Designing a minibinder for a peptidase C39-like domain

The site on this peptidase C39-like domain-containing protein from Burkholderia lata poses a problem of mixed chemistry. Nonpolar side chains from its helices and strands lie beside loops bearing aspartates and glycines. An 85-residue minibinder has to cover greasy surface while finding partners for any charges and backbone groups it shields from water. All structures here are computed, and the direction of each change in binding is likewise a prediction that no measurement has confirmed.

Target sequence: MADCNCPADLLTALTAAGVNAQILAGPLSAQDITNQLKNSRAIGVRIAWSSSNAHFVSVFGIYDTQTQGIWVDVGDPDVGGGVGTTSLDALKANYRSGGGVWTHTYLTA

Starting binder: MILYRSKKFLEKEKVQLEKLILALIAIAMQYKDDEKQVKRLKKAIEKVLKRLGVKEDEEVSFKGKKIKAKDLKEAAEKEYYKLKQ

Backbone model:
Amino acid sequence: MADCNCPADLLTALTAAGVNAQILAGPLSAQDITNQLKNSRAIGVRIAWSSSNAHFVSVFGIYDTQTQGIWVDVGDPDVGGGVGTTSLDALKANYRSGGGVWTHTYLTA
Amino acid sequence: MILYRSKKFLEKEKVQLEKLILALIAIAMQYKDDEKQVKRLKKAIEKVLKRLGVKEDEEVSFKGKKIKAKDLKEAAEKEYYKLKQ
């Protein structure tokens, strides 16, 4: 099952890599993202397009543009080897314009 | 404000860059075709370093060793395969 990454799978992989993390359902608010990044903690994110099509990315930066909303830096080694900036709204509900939804958060420690 | 760049995330604490890289390795391991994912992982690492303003000759900590940032992607490849065993 190439594209069905279950929520627990990333937690297992982070633990194996020596990164302690706590899994949470749903996305984070801009304030919670900011608080994690201020503590130098990267954030894992599960994006799902369907019940059988999900991917994981990492959030490592956040910006308040003041006029165009909140934007985040996303590390995405799966799709095109990309690192990009996207709006927080898009990350939550329409990642990469395919309708991907932020289903789970991984708070690293 | 609430705007926070990972540059502050890294300026004092090389360990936090290490944890971000380990998280990216963990993410890459979730997919098939190790050679393809390692290539993508290396590319993602290069872009992360550029966005964070980490210079190629800057020393960073990774897995208990100090290495040059330019060597981080190869170090990550070794760790990827070690973890995949």

Each round introduces mutations into the incumbent, the best design so far, and is judged against it. Mutations are always in the binder, and target residues are identified as such.

Round 1. What does L3A/L22W, in the opening loop and helix 2, do to the starting design? Prediction: The pair is expected to be damaging, and the start remains the incumbent. L3 rests against target Y63, a contact that alanine gives up. W22 meets target V19 just as leucine does, so the larger ring finds no new partner. Either mutation could be responsible.

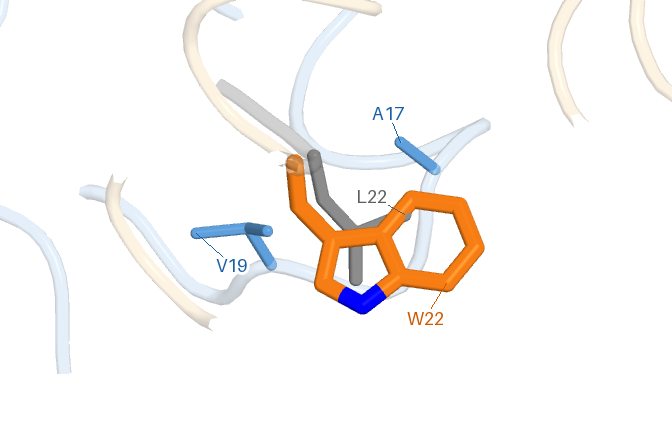
L22W is shown near target A17 and V19, with the old side chain gray, the new one orange and target residues blue. Dashes in these pictures mark polar contacts in a single prediction; the text counts only contacts that most of the models share.

Round 2. How does the binder respond to S6M/Q16T, both in loops? Prediction: These mutations are predicted to be tolerated, with no clear gain, so the incumbent stays. M6 only grazes target D64, where serine has no lasting contact. T16 keeps glutamine's contact with target S40 and hydrogen-bonds to its backbone, which suggests that a shorter polar residue can serve here.

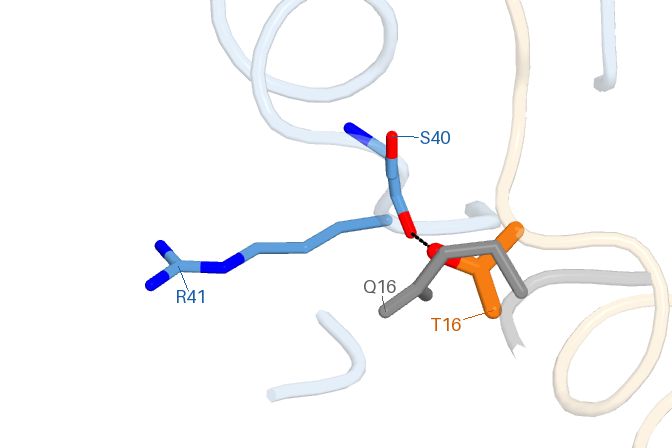
Q16T is shown beside target S40 and R41.

Round 3. What follows from R5K/L22W? Prediction: The combination is predicted to be severely damaging and is dropped. R5 forms a salt bridge with target D73, whereas the shorter lysine merely brushes target I62 and Y63. W22 again lies against target V19. Because round 1 shares L22W and suffers less, the lost salt bridge plausibly adds to the harm.

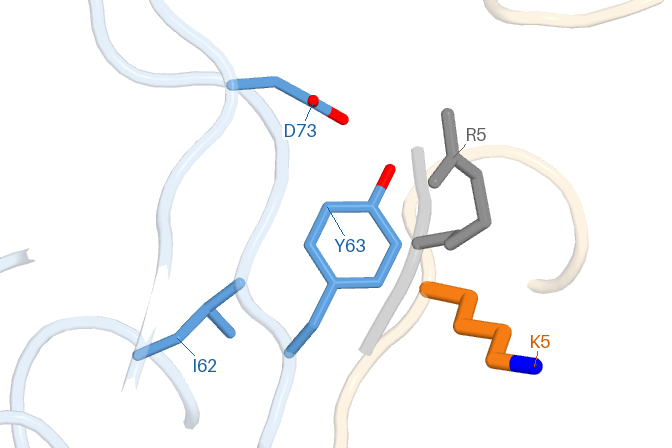
R5K is shown with target I62, Y63 and D73.

Round 4. How does L3I/Y4H/A23M/I27M, spanning the opening loop and helix 2, compare? Prediction: The set is predicted to be advantageous and becomes the incumbent. A23 hardly reaches target L14, but M23 extends across target L14, A42, I43, G44, S58 and T108. M27 keeps isoleucine's partners, target L10, F56, V57, S58 and P77.

Meanwhile, I3 leaves target Y63, and H4 gives up tyrosine's packing on target L37 and K38 and its backbone hydrogen bonds to target L37 and I62. Binder Y31 also loses its bond to the backbone of target F56. Flexible methionine filling space at 23 may outweigh these losses, though no mutation is tested alone.

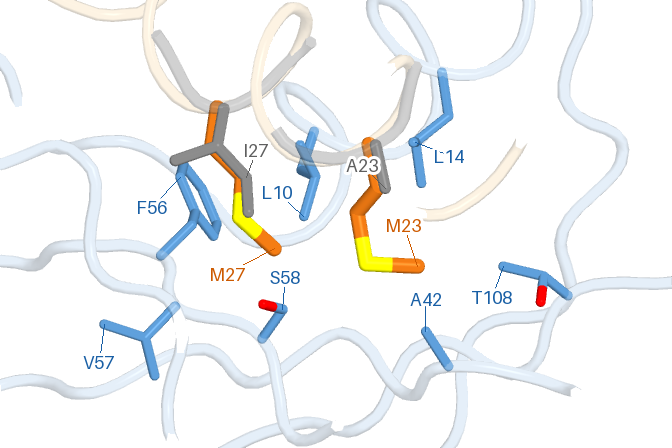
I27M and A23M are shown among target L10, L14, A42, F56, V57, S58 and T108.

Round 5. What is the effect of K19F/Y31I, in helix 2 and the loop after it? Prediction: A damaging effect is predicted, so neither is kept. K19 hydrogen-bonds to the backbone of target A109, and Y31 to target H55. The new side chains can make neither bond: F19 skims target V19 and A109, while I31 touches target H55 and D78. The binder also shifts position, perhaps because these polar anchors are gone.

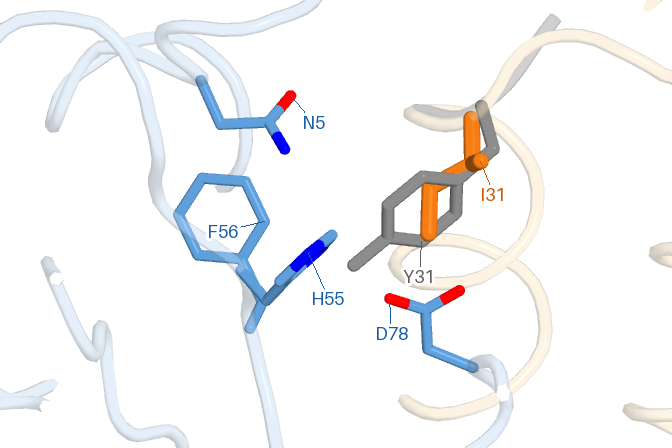
Y31I is shown with target N5, H55, F56 and D78.

Round 6. Where does V15F/L22I, in helices 1 and 2, leave the design? Prediction: The incumbent holds, as the pair is predicted to be damaging. V15 sits against target A42 and F60, but phenylalanine makes no stable contact, possibly because it cannot fit there. I22 retains target V19. Elsewhere, binder L20 leaves target A42, K32 loses a salt bridge with target D3, and Q37 loses a hydrogen bond to the backbone of target P77.

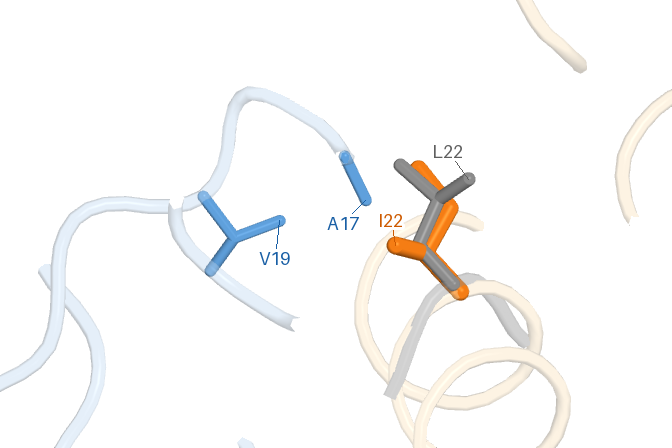
L22I is shown beside target A17 and V19.

Round 7. What happens with R40K/A44V in helix 3? Prediction: Together they are predicted to be advantageous, and both pass into a new incumbent. R40 has a salt bridge with target D78. K40 instead lies along target P77, D78, V79 and G81, hydrogen-bonding to the backbones of the last two. A44 only grazes target D76 and P77, whereas V44 settles against target G82 and V83. Although binder L24 leaves target G75, the pair seems to fit this glycine-rich loop better, since its accessible backbone suits a lysine's amino group.

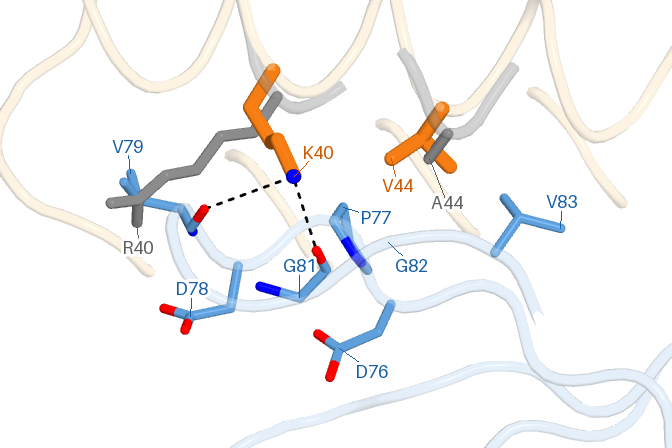
R40K and A44V are shown along target D76, P77, D78, V79, G81, G82 and V83.

Round 8. How does A26Q/Q37P fare in helices 2 and 3? Prediction: It is predicted to be highly damaging and is discarded. A26 lies against target A13 and L14. Glutamine also reaches target A17, but brings a polar amide to a close nonpolar contact. P37 loses glutamine's hydrogen bond to the backbone of target P77, and binder L24 leaves that residue too. Proline can also distort a helix, so both mutations are suspects.

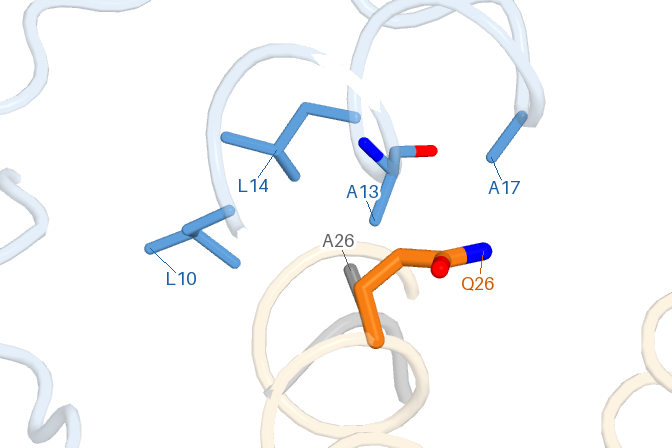
A26Q is shown facing target L10, A13, L14 and A17.

Round 9. What comes of Q16N/Q30I, in helix 2 and the loop before it? Prediction: The outcome is predicted to be advantageous, making this the incumbent. N16 stays against target S40 and, like glutamine, hydrogen-bonds to its backbone. I30 keeps target D9 and F56 and adds target L10 and A13. Binder M29 now reaches target A13, and Y31 reaches target N5 and F56. Better nonpolar coverage by I30 is the likelier cause, though N16 may contribute.

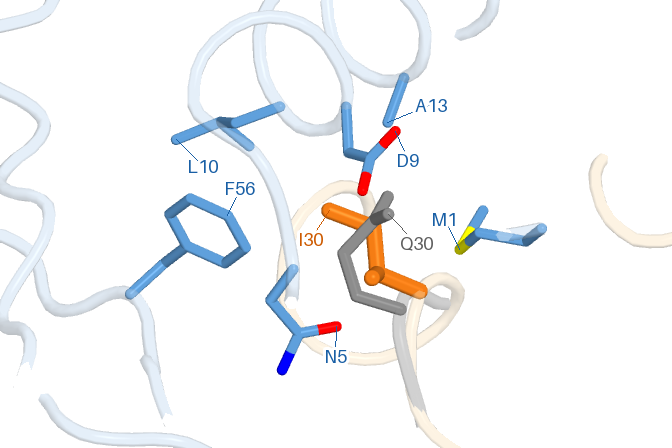
Q30I is shown with target M1, N5, D9, L10, A13 and F56.

Round 10. What do the aromatic residues of M23F/K40Y bring? Prediction: Their combined effect is predicted to be damaging, and the incumbent stands. F23 keeps methionine's partners and adds target V19, Y106 and T108. Y40 touches target D78, G80 and G81 but lacks lysine's bond to the backbone of target G81. Binder V44 and Y31 gain contacts, yet M29 and I30 leave target A13, and K19 loses its bond to target A109. The rings may unseat helix 2 even as they touch new residues.

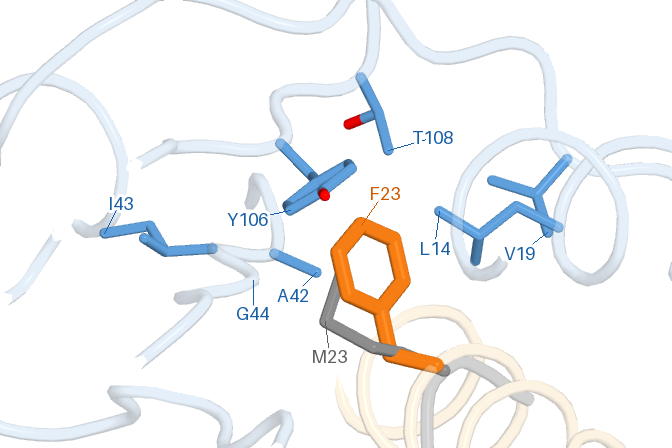
M23F is shown among target L14, V19, A42, I43, G44, Y106 and T108.

Round 11. How does E13W/L52M, in helices 1 and 3, measure up? Prediction: The pair is predicted to be tolerated, about level with the incumbent, and is not adopted. E13 scarcely meets target L37, while W13 spreads over target T34, L37, K38 and I62. M52 replaces leucine against target F60, and binder V15 gains target R41. The contacts do not explain why this wider coverage brings no benefit.

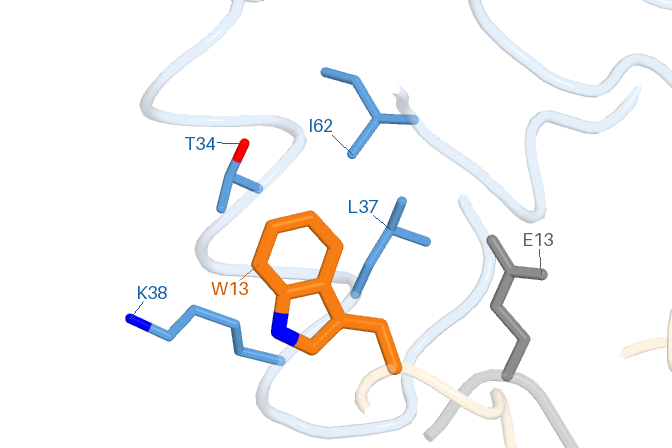
E13W is shown near target T34, L37, K38 and I62, with the old binder laid onto the new pose.

Round 12. What is the result of A26K/M27T in helix 2? Prediction: A severely damaging result is predicted, and both are dropped. The binder can no longer be placed reliably, so its new contacts are unknown. In the incumbent, A26 faces target A13 and L14, and M27 covers target L10, F56, V57, S58 and P77. Putting a charge and a short polar side chain there probably undermines the nonpolar center of the interface.

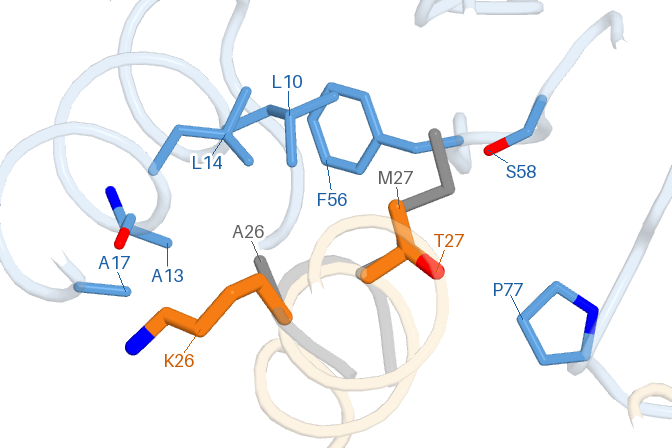
M27T and A26K are shown with target L10, A13, L14, A17, F56, S58 and P77.

Round 13. What about R5K/Y31L, both in loops? Prediction: This pair is predicted to be damaging and is set aside. By now R5 only brushes target D64, so lysine has little to lose. Y31, however, touches target N5, H55, F56 and D78 and hydrogen-bonds to the backbone of target F56. Leucine retains only target D78, and binder Q37 loses its hold on target V79. The missing tyrosine is the more likely cause.

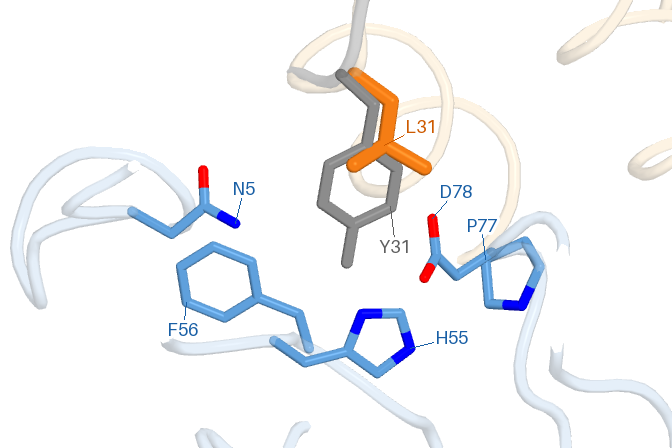
Y31L is shown with target N5, H55, F56, P77 and D78.

Round 14. How does the design take I3T/K19Y/L20M/M27W? Prediction: The set is predicted to be very damaging, leaving the incumbent unchanged. T3 remains peripheral and M20 keeps target F60, but Y19 loses lysine's bond to the backbone of target A109. W27 leaves target L10, V57 and S58, lying against target H55, F56 and P77. Binder Y31 loses target H55 and its bond to target F56, despite gaining a bond to target N5. Tryptophan may be too bulky for the space methionine occupies.

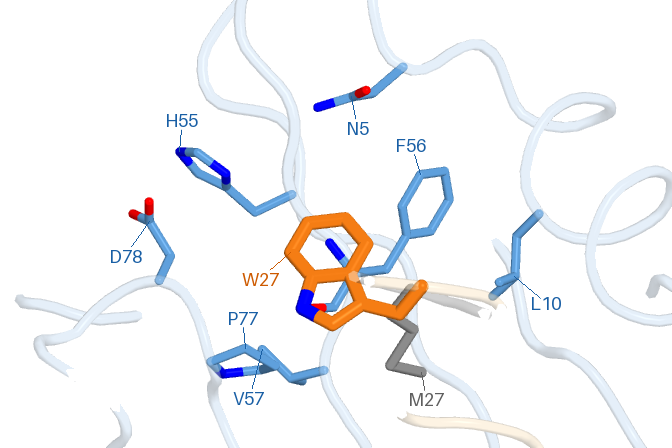
M27W is shown among target N5, L10, H55, F56, V57, P77 and D78.

Round 15. What does K19I/M27I/I30F/Y31L do? Prediction: It is predicted to be damaging, and none of it is carried forward. I27 preserves methionine's partners, but F30 loses target F56 and L31 again keeps only target D78. I19 trades the hydrogen bond to target A109 for packing on target V19 and T108. A weaker grip around target F56 and the loss of hydrogen bonds could both contribute.

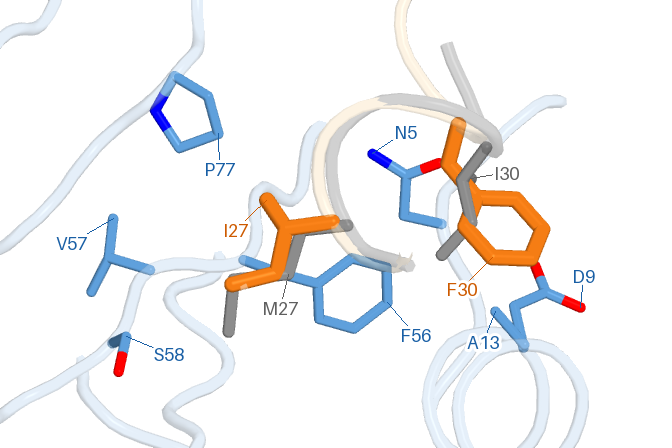
M27I and I30F are shown with target N5, D9, A13, F56, V57, S58 and P77.

Round 16. What follows from F9L/Y31I, in helix 1 and the loop after helix 2? Prediction: The incumbent remains, with these mutations predicted to be damaging. F9 lies against target L37 and I62, and the smaller leucine holds neither. I31 keeps only target D78, while binder Q37 again loses target V79. Every aliphatic replacement of Y31 accompanies a setback, which suggests a role for its ring and hydroxyl, although none is tested alone.

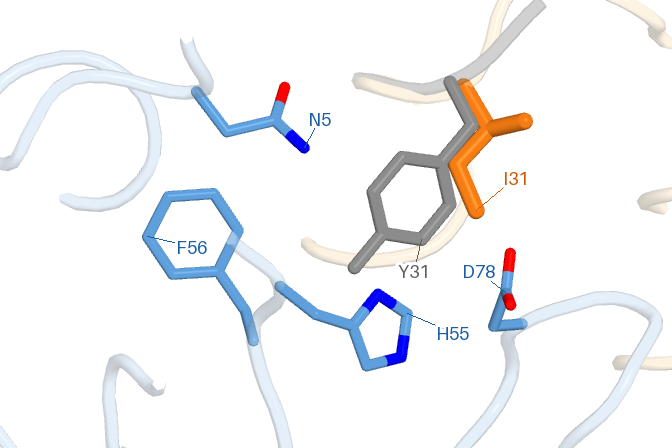
Y31I is shown near target N5, H55, F56 and D78.

Round 17. How does L20A/M23V/L52F/L83F, across helices 2, 3 and 4, compare? Prediction: A strongly damaging effect is predicted, so the incumbent is retained. A20 loses target F60, and V23 keeps target L14 but leaves target A42, I43 and G44. F52 stays on target F60, and F83 adds target A16 to A17. Binder Y31 loses much of its packing, though it bonds to target H55. The shortened side chains probably leave gaps that rings elsewhere cannot offset.

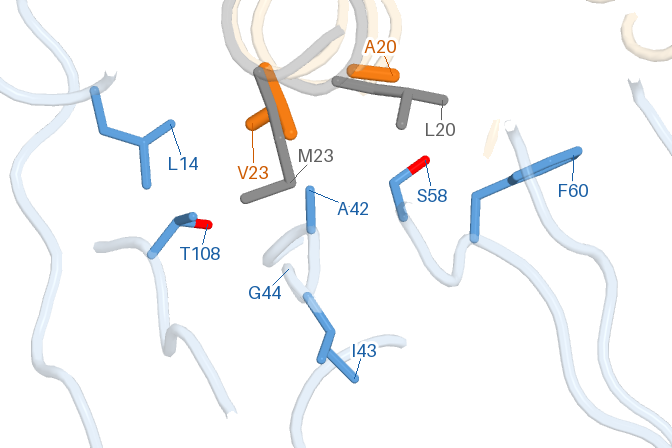
M23V and L20A are shown with target L14, A42, I43, G44, S58, F60 and T108.

The best design overall comes from round 9 and carries L3I/Y4H/Q16N/A23M/I27M/Q30I/R40K/A44V. It is predicted to be far better than the start, with a confidently modelled interface.

Final binder: MIIHRSKKFLEKEKVNLEKLILMLIAMAMIYKDDEKQVKKLKKVIEKVLKRLGVKEDEEVSFKGKKIKAKDLKEAAEKEYYKLKQ

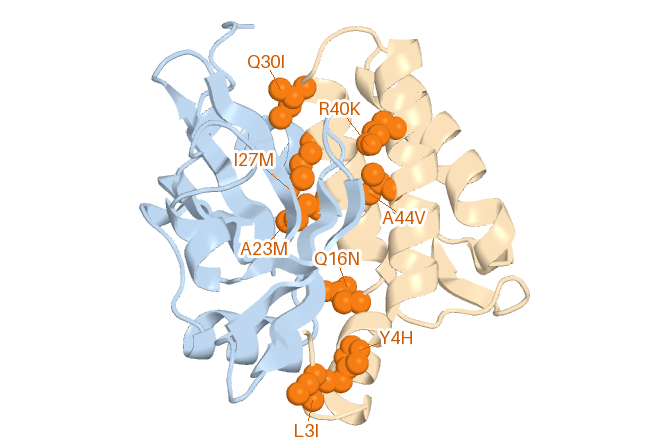
The final complex is shown with the target pale blue, the binder pale orange and side chains that differ from the start as orange spheres.

What does this target want from a binder? The predictions favor a closely fitted nonpolar face on helix 2. That means methionine at 23 for target L14 and A42 to G44, a small alanine at 26, methionine or possibly isoleucine at 27, and isoleucine at 30 near target L10 and F56. Binder L20, V48 and L52 cover target F60, while F9 covers target L37 and I62 and V44 meets target G82 and V83.

Around this face, the predictions favor partners for the target's backbone: N16 for target S40, K19 for target A109, Y31 for target F56, and Q37 and K40 for the target loop from P77 to G81. Binder R51 supplies a salt bridge to target D73, though that position is never varied.

They disfavor large polar residues at 26, threonine or tryptophan at 27, shortening at 20 and 23, aromatic rings at 23 and 40 together, proline at 37, and nonpolar substitutes for K19 or Y31. Since mutations always come in groups, these single-position preferences remain inferences.